Shaping a nanobody against a bacterial thioesterase

The nanobody covers a patch of a bacterial thioesterase where a partly hydrophobic helix lies beside a strand bearing charged side chains, with the target's C-terminal tail nearby. All structures and outcomes here come from computational prediction, and none is measured.

Target sequence: MSYADTDPAGILYYATWFPRMEALQTEWLLLNGFRQDTLLERFGWWTVSRATHCDYLQAARLFEEITIELRVGEIGNCSVRFDFQMWRRSDQTLVATASNWLVTVSPDQKAIRLPEVFLTFLESGAAQ

Starting nanobody: QVQLVESGGGLVQAGGSLRLSCAASGFTVSNNVMGWYRQAPGKQRELVAAISAFGSTDYGDSVKGRFTISRGNAKNTVYLQMNSLSVEDTAVYYCARSNVFVTELPPHLEYDYWGQGTQVTVSS

The predicted pose of the binder on its target:
Amino acid sequence: MSYADTDPAGILYYATWFPRMEALQTEWLLLNGFRQDTLLERFGWWTVSRATHCDYLQAARLFEEITIELRVGEIGNCSVRFDFQMWRRSDQTLVATASNWLVTVSPDQKAIRLPEVFLTFLESGAAQ
Amino acid sequence: QVQLVESGGGLVQAGGSLRLSCAASGFTVSNNVMGWYRQAPGKQRELVAAISAFGSTDYGDSVKGRFTISRGNAKNTVYLQMNSLSVEDTAVYYCARSNVFVTELPPHLEYDYWGQGTQVTVSS
């Protein structure tokens, strides 16, 4: 264990959630036909991250098993917020929440209305 | 409008098999965690089986090894194959959807849509 990965008490540095969140989001989109590296070629648009927020509620320790839950949050005109909850598996404690805002863009990098194929997918997954 | 319609229930002899189907509309089964729950008279609703978008599965202890959850993504349908049925399996079986995407199924997942249920009755 390197010092850069944890503090002396073995508490996991909070920024380590972002790669795991991005991986889950990317895999969900891939499973549903929205492979991020092919969007421009296949659809003529792609997505960019506009903002990411994380709220750390409880400390997490190195080697603790964490389950990450992803759901579709707010669907805007040109954007969507994906919401994350990080749960400690051993005692089912919510240790963090996060959100990531994606914007759909055209080849000239201007925000566009969510394309219908993407909006339909997002709405099928949104909470009531 | 999300709908879940269960079918395939009925009367079966102990030791027999049934296959339940849950036809989904208004969303894509492969994007969601899907579950089967059951409720016998006077008992609380309990997990039978769940399947994540990645295909990972979880089963209630009393059905493990006898029941199998699967999905037909082309038909937007979730299945429950029930083998070696006993009287204790008599219940109303419900299909359910969660709007949460996970790689590993958590023990206590919330479901936001439920079907009307289908009765399974196992006679001795």

Numbering runs sequentially along each chain, with no antibody scheme. Of the binder's three binding loops, CDR1 places Asn31 against target Asn32, CDR2 rests Phe54 on the same helix, and CDR3 makes most of the contacts. Each round alters the incumbent, the best design so far.

Problem 1. How does F27V+F54E, in CDR1 and CDR2, compare with the start?

Solution. It scores about level and is not kept. Binder position 27 stays peripheral. Phe54 packs against target Glu27 and Leu31, whereas Glu54 brings a like charge near Glu27. New contacts, including a backbone hydrogen bond between binder Asn31 and target Trp28, may offset that repulsion.

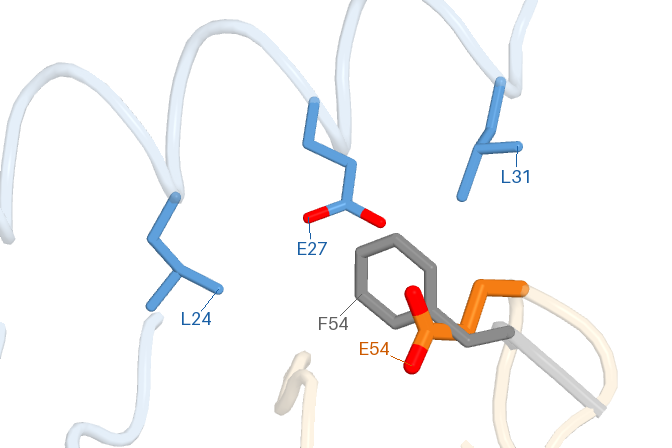
F54E, old side chain gray and new orange, with target Leu24, Glu27 and Leu31 in blue. These views use one predicted model apiece and draw its polar contacts as dashes; a bond that most other predictions lack is treated as absent in the text.

Problem 2. What does L105E+H108T do in CDR3?

Solution. It scores far below the incumbent. Binder Leu105 originally grazes target Arg89, and His108 rests on target Gln92. The variant cannot be placed reliably, so its contacts offer no explanation.

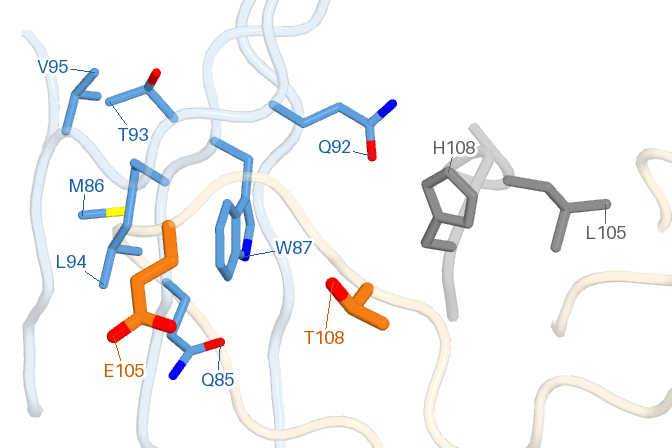
L105E+H108T laid onto the earlier design's pose, near target Trp87 and Gln92.

Problem 3. How do two leucines, F27L+P107L, fare?

Solution. Predicted affinity is essentially unchanged, and the start remains the incumbent. Binder position 27 loses a marginal contact with target Ser124. Leu107 gives up proline's packing on target Gln92 and only brushes Thr67, Glu69 and Arg89. Neither original contact seems essential.

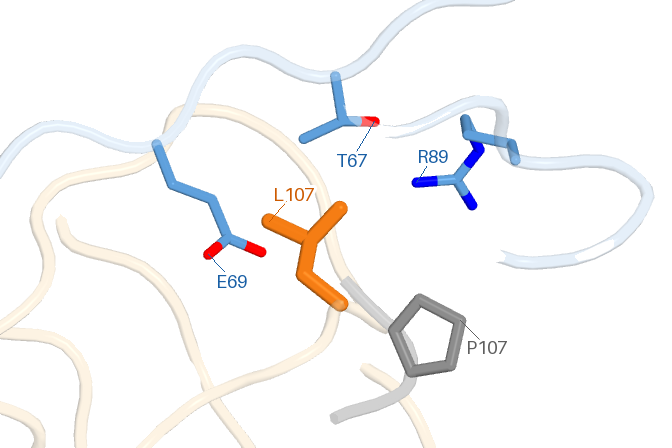
P107L, with the old binder laid onto the new pose, near target Thr67, Glu69 and Arg89.

Problem 4. What follows from N31T+V100L, in CDR1 and CDR3?

Solution. The pair underperforms in silico. In the incumbent, Asn31 hydrogen-bonds to target Asn32, and Val100 lies against target Glu69 and Arg71. The variant's pose is uncertain, and neither change can be blamed alone.

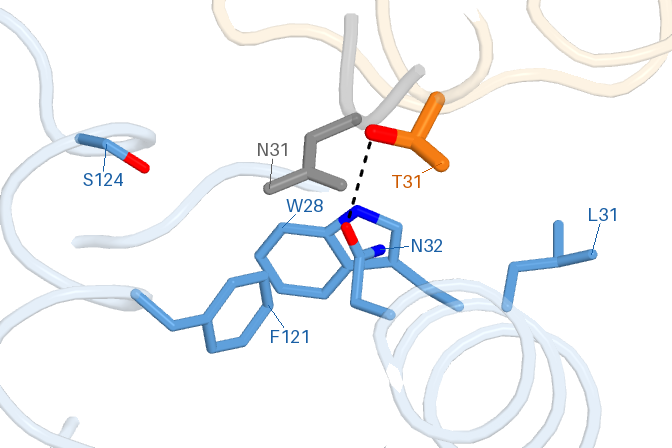
N31T beside target Trp28, Leu31 and Asn32.

Problem 5. How does CDR3 respond to F101H+E104Y?

Solution. The variant is expected to be a weaker binder. Binder Phe101 sits among target Leu24, Trp28, Leu31 and Leu70, while Glu104 skims target Thr67 and Arg89. Polar histidine may suit that greasy patch poorly, but there is no dependable pose to confirm it.

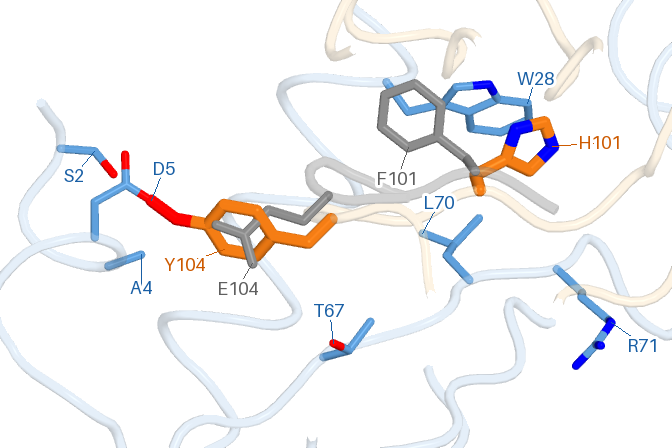
F101H+E104Y with target Trp28, Thr67 and Leu70.

Problem 6. What happens when N99D+E104T moves a negative charge along CDR3?

Solution. It scores below the incumbent. Binder Asn99 lightly touches the target's strand and tail, and Glu104 is similarly marginal. With the new pose unresolved, the cause stays open.

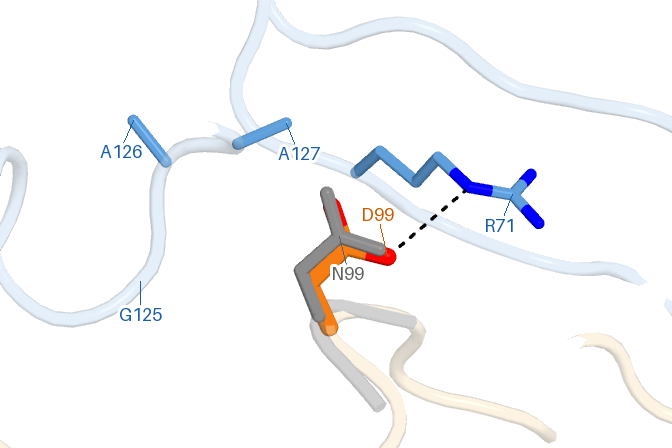
N99D near target Arg71, Gly125, Ala126 and Ala127.

Problem 7. Where does V102T+P106G, also in CDR3, stand?

Solution. It scores above the start and becomes the incumbent. Binder Thr102 keeps valine's packing on target Glu69 and adds a hydrogen bond to the Ile68 backbone, a plausible benefit of a similar shape bearing a hydroxyl. Gly106 sheds proline's faint contacts and may loosen the loop, so credit cannot be separated. Binder His108 also shifts from target Gln92 to Trp87.

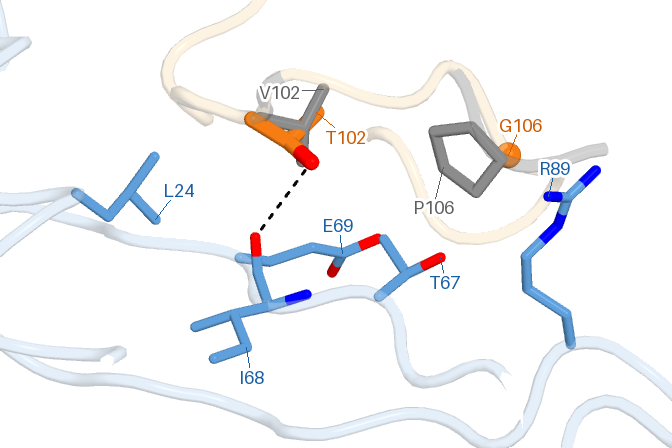
V102T+P106G with target Ile68, Glu69 and Arg89.

Problem 8. What comes of V100W+H108S, enlarging one CDR3 residue and shrinking another?

Solution. It is expected to reduce affinity. Binder Trp100 spreads beyond target Glu69 and Arg71 to Leu70, Asp83, Phe84 and Gln85. Ser108 keeps the packing on target Trp87 and hydrogen-bonds to it and Glu69. However, binder Glu110 loses its salt bridge to target Arg71, and Tyr113 its hydrogen bond to target Gln128. Broader contact need not mean a better fit.

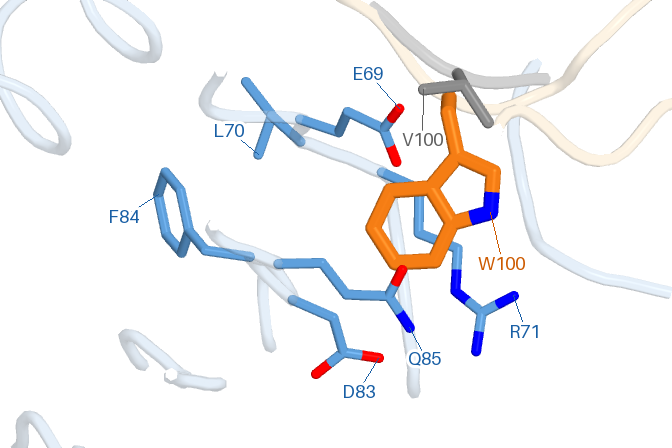
V100W among target Glu69, Arg71, Asp83 and Gln85.

Problem 9. How does F101V+G106S fare in the same loop?

Solution. It outperforms the incumbent in silico and is carried forward. Binder Val101 retains target Leu24, Trp28 and the backbone bond to Leu70, trading packing on Leu31 for Leu70. Binder Phe54 now reaches Leu24 and Trp28, perhaps because valine leaves room. Ser106 only grazes target Glu69 and Gln92. The binder's Glu110 and Tyr113 bonds vanish here too, so their loss alone hardly explains round 8.

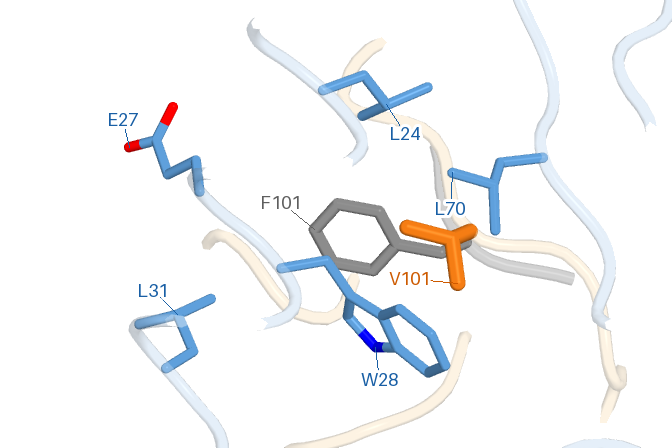
F101V with target Leu24, Trp28, Leu31 and Leu70.

Problem 10. What is the effect of F54Y+V101M, in CDR2 and CDR3?

Solution. The design scores below the incumbent. Binder Tyr54 loses phenylalanine's contacts with target Trp28 and Leu31, and Met101 loses valine's with target Leu24. Thinner hydrophobic packing probably outweighs a new hydrogen bond from binder Ser106 to target Glu69.

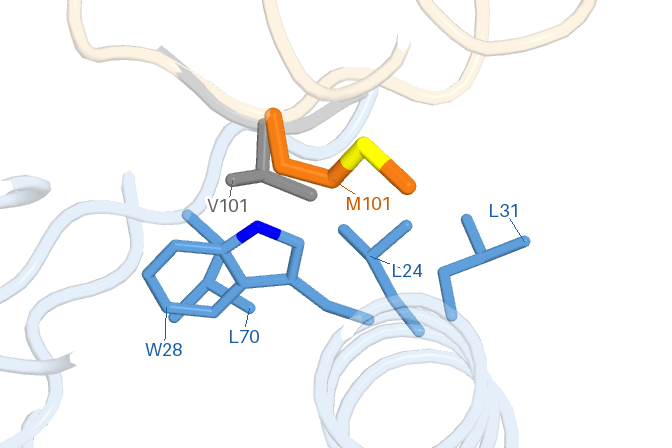
V101M beside target Leu24, Trp28 and Leu70.

Problem 11. What do two aromatic residues in CDR3, E104H+P107Y, bring?

Solution. A much weaker binder is expected. By now, binder Glu104 hydrogen-bonds to target Thr67 and forms a salt bridge with Arg89, whereas His104 merely leans on Thr67. Tyr107 meets target Gln92 as proline does, making the lost polar bonds the likelier cause, though binder Asn31 and Val101 also lose some helix packing.

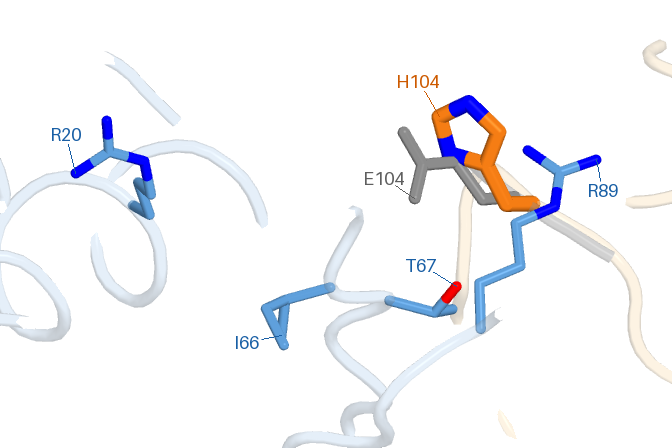
E104H near target Thr67 and Arg89.

Problem 12. How does N31T+T103E, in CDR1 and CDR3, compare?

Solution. It scores above the incumbent and replaces it. Binder Thr31 keeps the backbone bond to target Trp28 and packing on Asn32, but loses the hydrogen bond to Asn32. Thr103 grazes target Leu24, while Glu103 approaches the like-charged target Glu27. Neither explains the gain, which may arise at the tail, where binder Arg97 now bonds to the target Ala126 backbone and Asn99 meets target Ala127. N31T also appears in round 4, so context evidently matters.

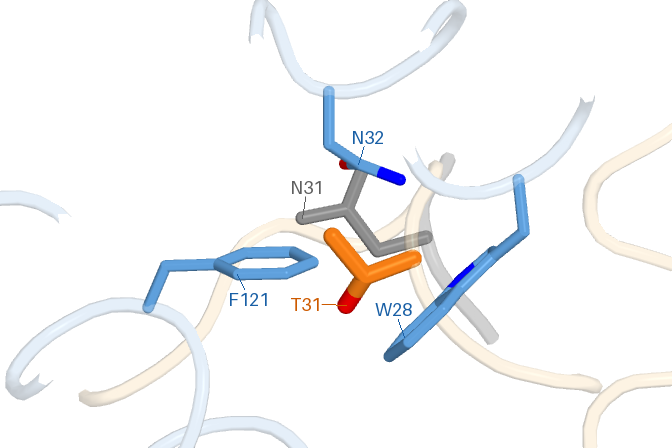
N31T with target Trp28, Asn32 and Phe121.

Problem 13. What about N99T+D112Q, at opposite ends of CDR3?

Solution. The pair is expected to enhance affinity and is kept. Binder Thr99 extends packing from target Ala127 to Ala126, although Arg97 loses its bond there. Gln112 gives up aspartate's slight tail contacts. Threonine's methyl group may suit the alanines, and removing a negative charge near the target's C terminus could also help.

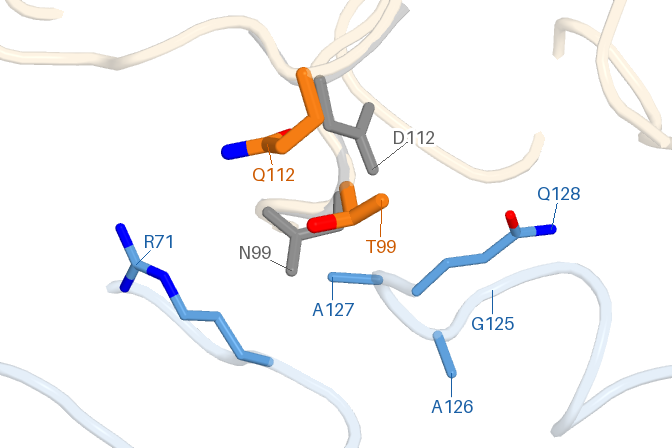
N99T+D112Q beside target Ala126, Ala127 and Gln128.

Problem 14. What happens when T31N+T99N restores both asparagines?

Solution. The reversal underperforms in silico. Binder Asn31 gains contacts with target Phe121 and Ser124, but Asn99 loses target Ala126 and Val101 loses target Leu24. This supports the threonines as a pair without separating them.

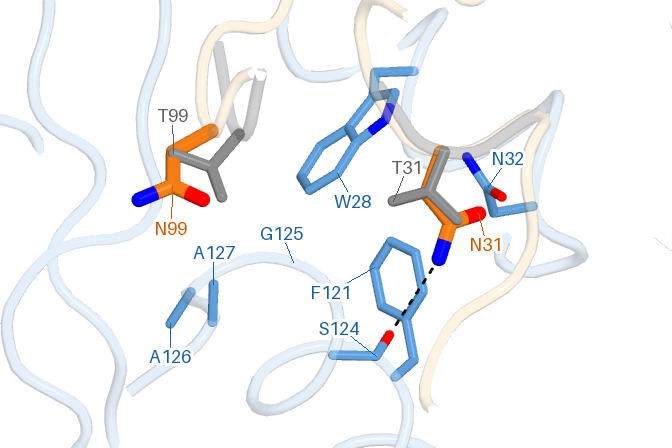
T31N+T99N with target Trp28, Ser124, Ala126 and Ala127.

Problem 15. How do the larger side chains of T31Q+V101W fare?

Solution. They score far below the incumbent. Binder Gln31 exchanges the backbone bond to target Trp28 for a bond to the target Leu31 backbone. Trp101 keeps valine's contacts, adding target Leu31 and a bond to the Leu24 backbone, but binder Phe54 loses Leu24. Crowding along the helix is a plausible cause.

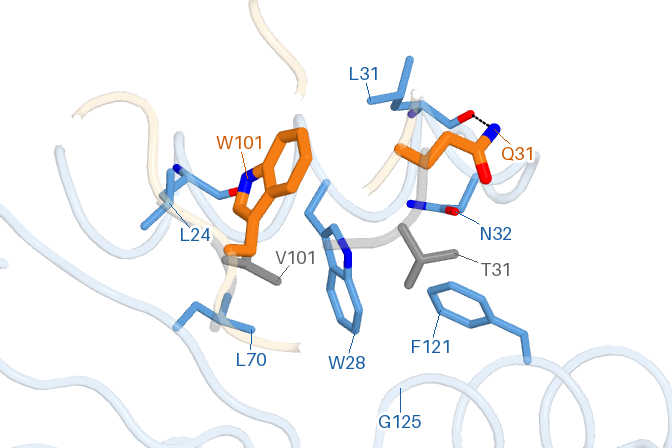
T31Q+V101W among target Leu24, Trp28, Leu31 and Asn32.

The best design overall comes from round 13. It carries N31T+N99T+F101V+V102T+T103E+P106S+D112Q and scores far above the start, with a confidently predicted interface.

Final nanobody: QVQLVESGGGLVQAGGSLRLSCAASGFTVSTNVMGWYRQAPGKQRELVAAISAFGSTDYGDSVKGRFTISRGNAKNTVYLQMNSLSVEDTAVYYCARSTVVTEELSPHLEYQYWGQGTQVTVSS

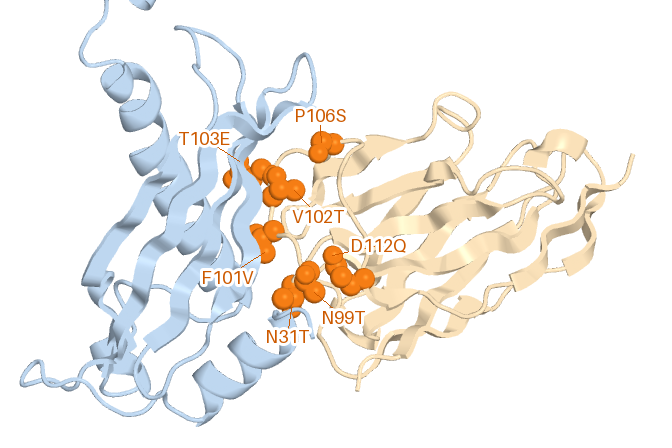
The final complex, target pale blue and binder pale orange, with side chains that differ from the start as orange spheres.

The predictions favor a hydrophobic core of binder Phe54 and a compact Val101, sharing target Leu24 and Trp28, with the backbone at 101 bonded to target Leu70. Along the strand, they favor a small Val100 against target Glu69 and Arg71, a hydroxyl at 102 for the target Ile68 backbone, and an acid at 104 for target Thr67 and Arg89. Binder His108 bonds to target Glu69, Trp87 and Gln92. Threonines suit binder positions 31 and 99, while Arg97 and Tyr113 hold backbone at the target's C-terminal end.

The predictions argue against enlarging binder Val100 or Val101 and against replacing Glu104 or His108. Because every change is tested with a partner, each of these preferences remains an inference.